# Mutating a minibinder against a bacterial GAF domain protein

The target was a bacterial GAF domain-containing protein, possibly just one domain of it. Its binding site was a largely hydrophobic surface of helices and strands, bordered by charged side chains. The binder was a helical miniprotein of 63 residues.

Target sequence: MMSQPLDETTQELFFDVGRLKALHDLSLLDNNAETVYDRFTQLIHDVLGTPVALISLVAEDFQYFKSQIGLEEPWKSQGKTPLSHSFCQHVAATNQPLIVDNALENDLVKDNLAVRDMHVIAYLGIPLTLKDGTCLGSFCALDNQTKNWDADDLAIMQELG

Starting binder: MSESERELEEILERIKRYAKKGMKPSDIAGLLFLAIMVFFQNEGDEEVLNEVLDALEKVKKRR

Modelled complex:
Amino acid sequence: MMSQPLDETTQELFFDVGRLKALHDLSLLDNNAETVYDRFTQLIHDVLGTPVALISLVAEDFQYFKSQIGLEEPWKSQGKTPLSHSFCQHVAATNQPLIVDNALENDLVKDNLAVRDMHVIAYLGIPLTLKDGTCLGSFCALDNQTKNWDADDLAIMQELG
Amino acid sequence: MSESERELEEILERIKRYAKKGMKPSDIAGLLFLAIMVFFQNEGDEEVLNEVLDALEKVKKRR
């Protein structure tokens, strides 16, 4: 099923009842909150020029797209994937940005099925963390071509610092 | 004023200052990441957030 099984500490984190409840409650938020998230994905897509942008919520064994732009089928209609297809699981597990210029050269993600099946090569994602420190997912941009995030995005690194 | 509103107002003021000098796409992306992180942490006021997003959309169009 999964290309990279979660380690024991990550499994304990993702199955935490409080975290799962927060994810469920967030998925049921009203349309105004969803409209705001769509403005974020649209803007990052336009500004970075990437074909895909996501707000991905990472549950215990799947990711759910709270907002997306540019996904192809079947991912667009499904609205979710197993974690085998998620780079965002690593953002959720570490509560740190994940910056990937070329997935084929990155040991963390080169065997992730999003590379094969969704053509993800470049990825820039930041954690979405509640006030209590619980990271629920990632706001991210994806590209099917390599990127040089450091050379093009120094201001991004400063804001994330 | 809530902590989230204060932080979003600070982001808005940064956008206004930088807009006078021009903003690179990477500057805009960084402020988008910061704004969503602030909003997500504190259930912030959507009115202030929408002002931030309005300002970033305007700066994007001038690019």

Each design was made from the best so far, called the reference, and compared with it. All structures and binding outcomes were predicted by a computer model, and none was measured.

## Design 1

Mutating binder glutamine 41 to leucine and leucine 53 to phenylalanine sent computed binding sharply down. Gln41 had made a backbone hydrogen bond with target Lys131, while Leu53, in helix 3, had rested against target Arg39 and Phe40. The model could not place the mutant reliably, leaving the responsible mutation unknown.

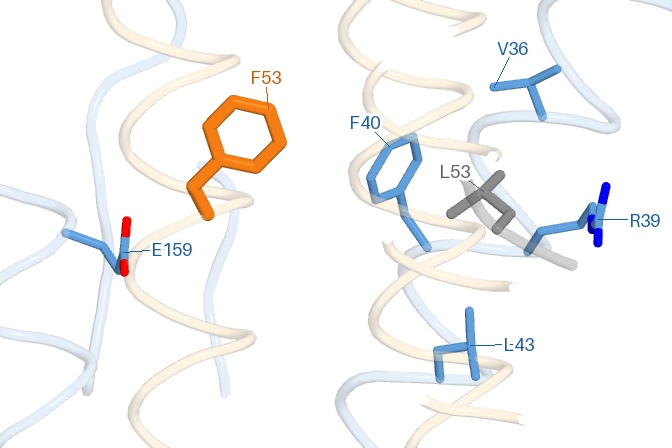
Leucine 53 to phenylalanine, overlaid on the earlier pose near target Arg39 and Phe40, with the old side chain gray, the new orange and target residues blue. In every panel, a dashed line is a polar contact in that particular model; the description keeps to bonds found in a majority of the models.

## Design 2

With leucine 32 to tryptophan and phenylalanine 39 to isoleucine, the binder came out far behind in the prediction. In helix 2, Leu32 had met target Phe40, Leu43 and Ile44, and Phe39 had met target Tyr37. No dependable complex emerged. Tryptophan may have been too bulky, but it was not tested alone.

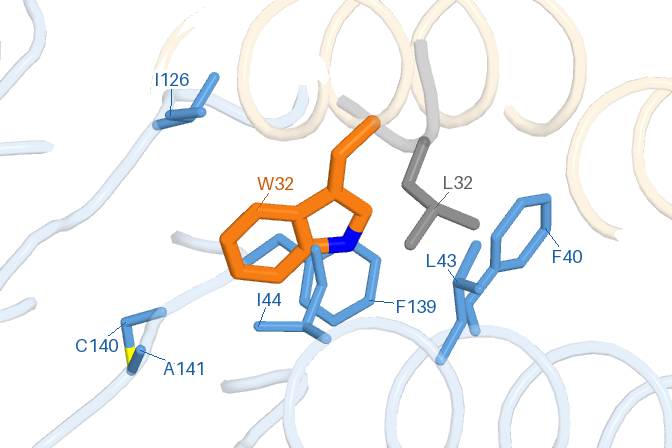
Leucine 32 to tryptophan, beside target Phe40, Leu43 and Ile44.

## Design 3

Changing binder alanine 29 to valine left computed binding about level. Valine kept the contact with target Leu48 and added target Val47. This helix 2 position apparently tolerated a little more bulk without profiting from it, and the mutation was dropped.

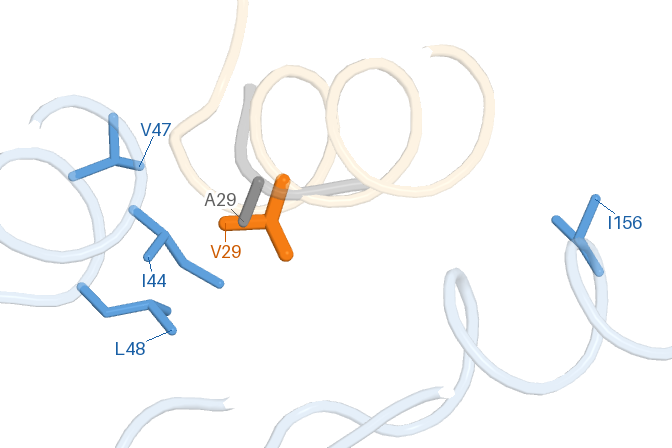
Alanine 29 to valine, near target Val47 and Leu48.

## Design 4

Aspartate 27 to isoleucine and phenylalanine 39 to glutamate made the design less likely to bind, by the model. Binder Ile27 gained a contact with target Ile156, but Glu39 lost the one with target Tyr37. Giving up aromatic packing may have outweighed the gain.

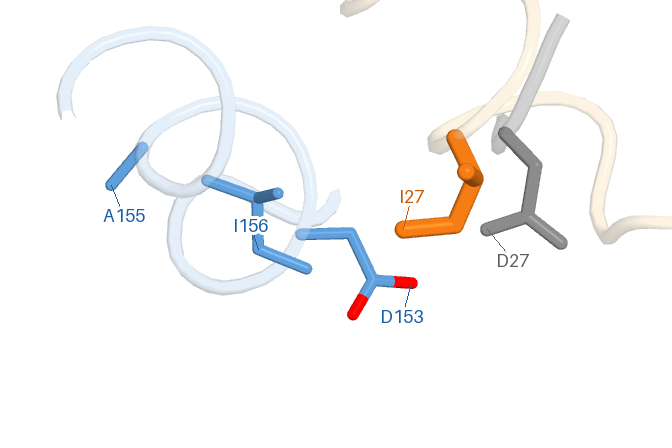
Aspartate 27 to isoleucine, near target Asp153 and Ile156.

## Design 5

Computed binding fell steeply after mutation of alanine 35 to valine and glutamate 57 to aspartate. The binder's shorter Asp57 lost a salt bridge to target Arg39 and contact with target Leu43. The binder also shifted, so that its Val35 still touched target Phe40 but its Leu32 did not. Either crowding or lost reach could have been responsible.

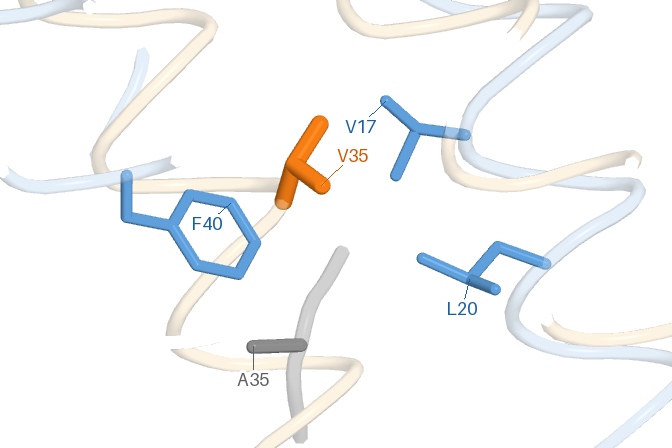
Alanine 35 to valine, near target Phe40, with the old binder overlaid on the new pose.

## Design 6

Binder leucine 34 to glutamate came out ahead in the prediction and became the reference. Leu34, in helix 2, had only grazed target Glu159, and its replacement made no lasting contact, so the interface did not explain the gain. A charged side chain may simply have suited an exposed position.

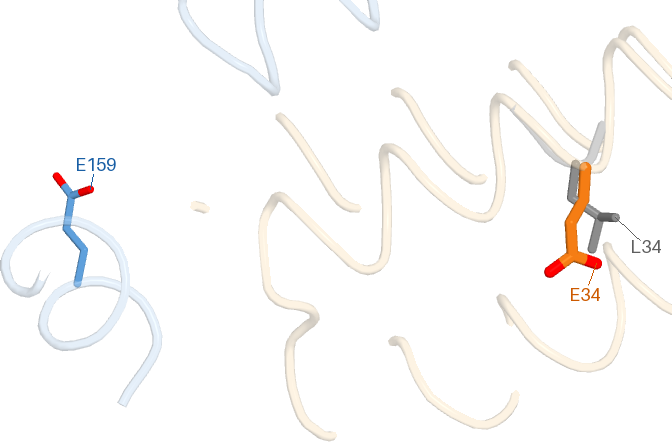
Leucine 34 to glutamate, near target Glu159.

## Design 7

Phenylalanine 39 to leucine, with arginine 63 to isoleucine, lowered computed binding. Binder Leu39 kept target Tyr37 but traded target Val36 for Phe40, and other helix 2 residues lost contacts with target Leu124, Ile126 and Thr129. The binder's terminal residue had no steady partner in either form, making position 39 the likelier cause.

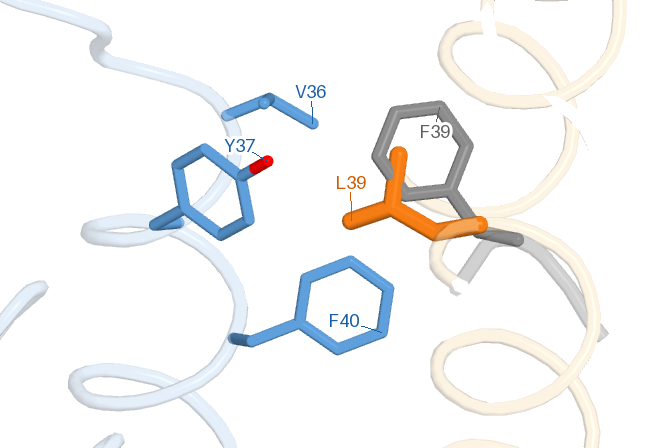
Phenylalanine 39 to leucine, beside target Val36, Tyr37 and Phe40.

## Design 8

With leucine 31 to phenylalanine and methionine 37 to glutamate, computed binding went up, and both mutations entered the reference. Binder position 31 held no stable contact before or after, and position 37 still lay against target Ile126. The contacts did not account for the improvement.

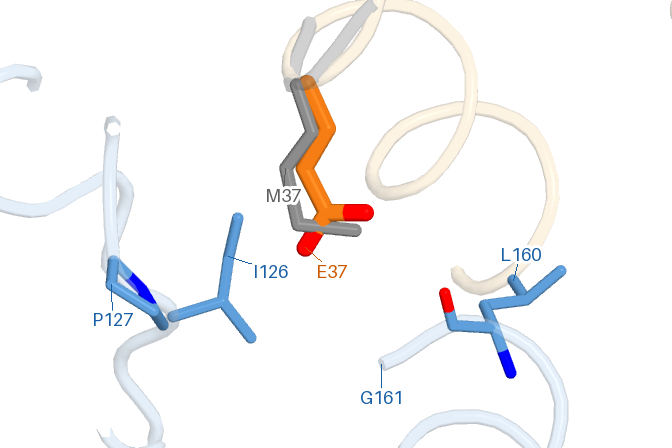
Methionine 37 to glutamate, near target Ile126 and Pro127.

## Design 9

Mutating binder phenylalanine 33 to leucine put the design behind in the prediction. The ring had reached from helix 2 to target Ile44, Leu124, Ile126, Phe139 and Met157, of which leucine retained only Ile126 and Phe139. Hydrophobicity alone was evidently insufficient, and the pocket seemed to need the larger side chain.

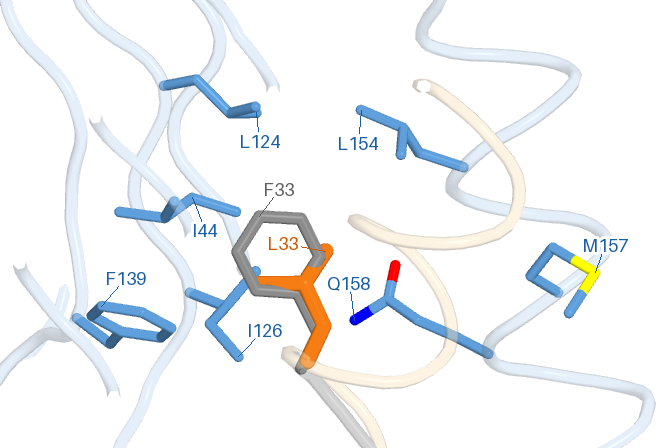
Phenylalanine 33 to leucine, among target Ile44, Ile126, Phe139 and Met157.

## Design 10

Glutamate 3 to phenylalanine and leucine 32 to lysine left the design far less likely to bind, by the model. Binder Glu3, in helix 1, had formed a salt bridge with target Lys131, and Leu32 had occupied a hydrophobic patch. The mutant's placement was uncertain. Burying a lysine charge was probably costly, although removing the salt bridge could have contributed.

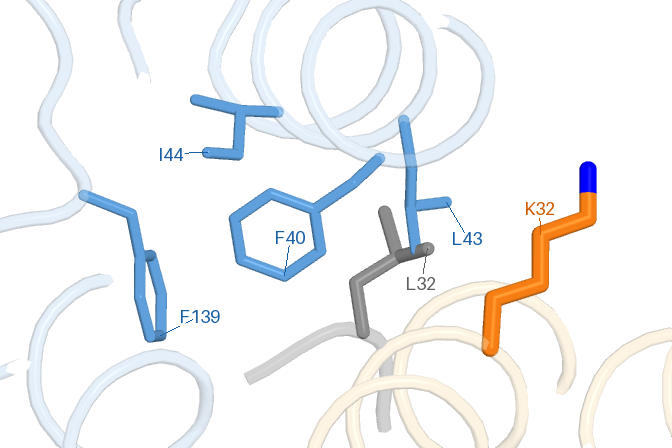
Leucine 32 to lysine, beside target Phe40, Leu43 and Ile44.

## Design 11

Binder leucine 53 to valine drove computed binding far down. Valine still touched target Arg39 and Phe40, but the binder's own Phe40 lost target Thr129 and Leu130. Valine is shorter and less suited to helices, so it may have altered how the helices sat, with effects beyond the mutated site.

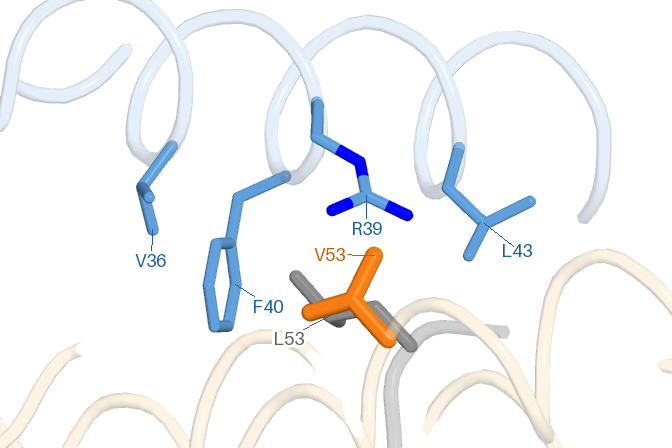
Leucine 53 to valine, against target Arg39 and Phe40.

## Design 12

Aspartate 27 to glutamate, together with phenylalanine 40 to leucine, raised computed binding, and both were carried forward. The binder's longer Glu27 lay against target Ile156 and Leu160, where aspartate had only brushed Ile156. Binder Leu40 kept just target Tyr37 and Leu128 from a much broader patch.

Elsewhere, binder Glu7 gained a salt bridge to target Lys131, Ser26 a hydrogen bond to target Asp153, and Ala29 contact with target Met157, while Glu37 left target Ile126. The gains may have outweighed the lost packing, but neither mutation could be credited alone.

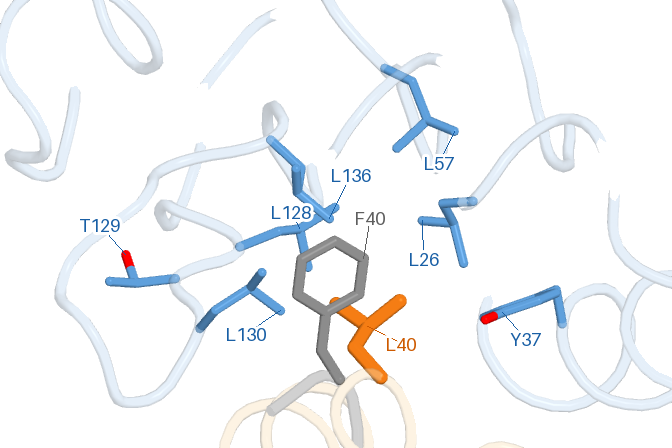
Phenylalanine 40 to leucine, among target Leu26, Tyr37, Leu128 and Leu130.

## Design 13

The design carrying serine 26 to tryptophan and glutamine 41 to isoleucine fell far behind in the prediction. Binder Trp26 kept a hydrogen bond to target Asp153 and reached new partners, including target Leu48 and Trp149. However, Ile41 lost the hydrogen bond to the target Lys131 backbone, binder Glu43 lost one to target Tyr37, and binder Ile36 left target Leu128. Extra hydrophobic contact apparently could not compensate.

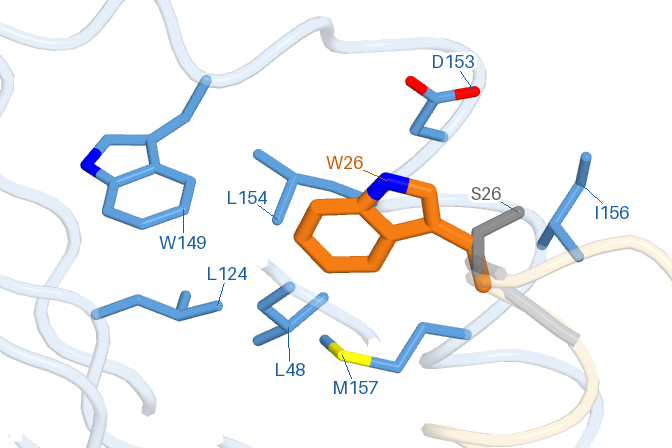
Serine 26 to tryptophan, near target Leu48, Trp149 and Asp153.

## Design 14

Computed binding dropped sharply with binder asparagine 50 to arginine. Asn50, in helix 3, had hydrogen-bonded to target Arg39. The mutation put another positive charge beside that arginine, probably turning an attraction into a repulsion.

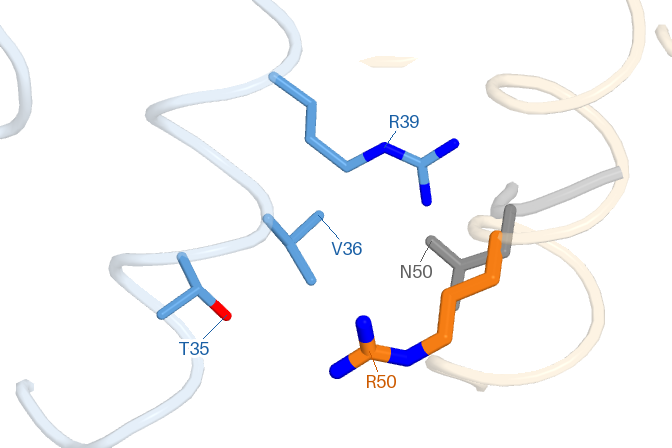
Asparagine 50 to arginine, beside target Arg39.

## Design 15

Binder lysine 60 to methionine came out roughly even in the prediction and was not kept. Methionine preserved packing against target Leu43, Asp46 and Val47 without the salt bridge to Asp46. The charge therefore seemed dispensable, although contacts also changed elsewhere.

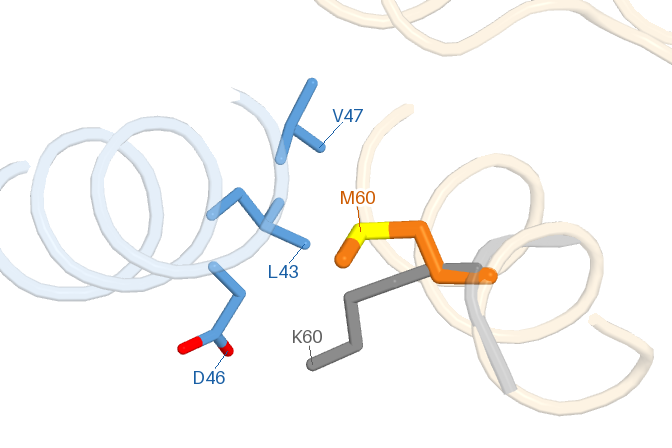
Lysine 60 to methionine, against target Leu43, Asp46 and Val47.

## Design 16

Proline 25 to leucine and alanine 29 to glycine made binding far less likely, by the model. Binder Pro25 had touched target Val47, and Ala29 target Met157. No trustworthy arrangement was found for the mutant. Proline often suits the start of a helix and glycine loosens one, so either mutation could have unsettled helix 2.

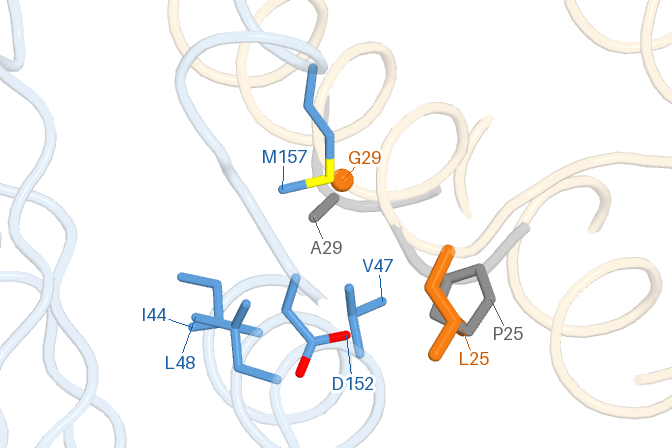
Proline 25 to leucine and alanine 29 to glycine, near target Val47, Leu48 and Met157.

## The final binder

Design 12 was the best overall, far ahead of the start in the prediction. It carried five mutations, all in helix 2, giving Glu27, Phe31, Glu34, Glu37 and Leu40.

Final binder: MSESERELEEILERIKRYAKKGMKPSEIAGFLFEAIEVFLQNEGDEEVLNEVLDALEKVKKRR

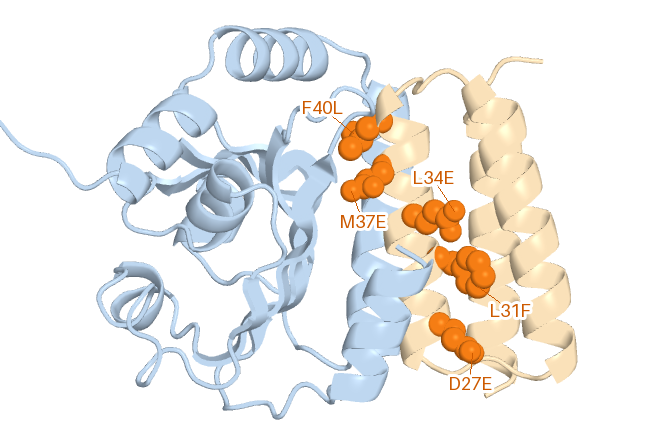
The final complex, with the target pale blue, the binder pale orange and the mutated side chains as orange spheres.

## What the target wanted

The predictions favored a hydrophobic face on binder helix 2, with Leu32, an aromatic Phe33 and Ile36 covering target Phe40, Ile44, Ile126 and Phe139. On helix 3, they favored leucine at position 53, with Asn50, Asp54 and Glu57 supplying polar and acidic partners for target Arg39.

At the edges, the favored binder hydrogen-bonded through Ser26 and Gln41, laid Phe39 against target Tyr37 and carried glutamates at positions 27, 34 and 37. Of these choices, only Glu34 was tested alone. Binder position 29 tolerated valine, and position 60 methionine.

The predictions argued against smaller side chains at binder positions 33 and 53, and against positive charge beside target Arg39. Less certainly, because the mutations came in pairs, they disfavored bulk or charge at binder position 32 and replacement of binder Phe39 or Gln41.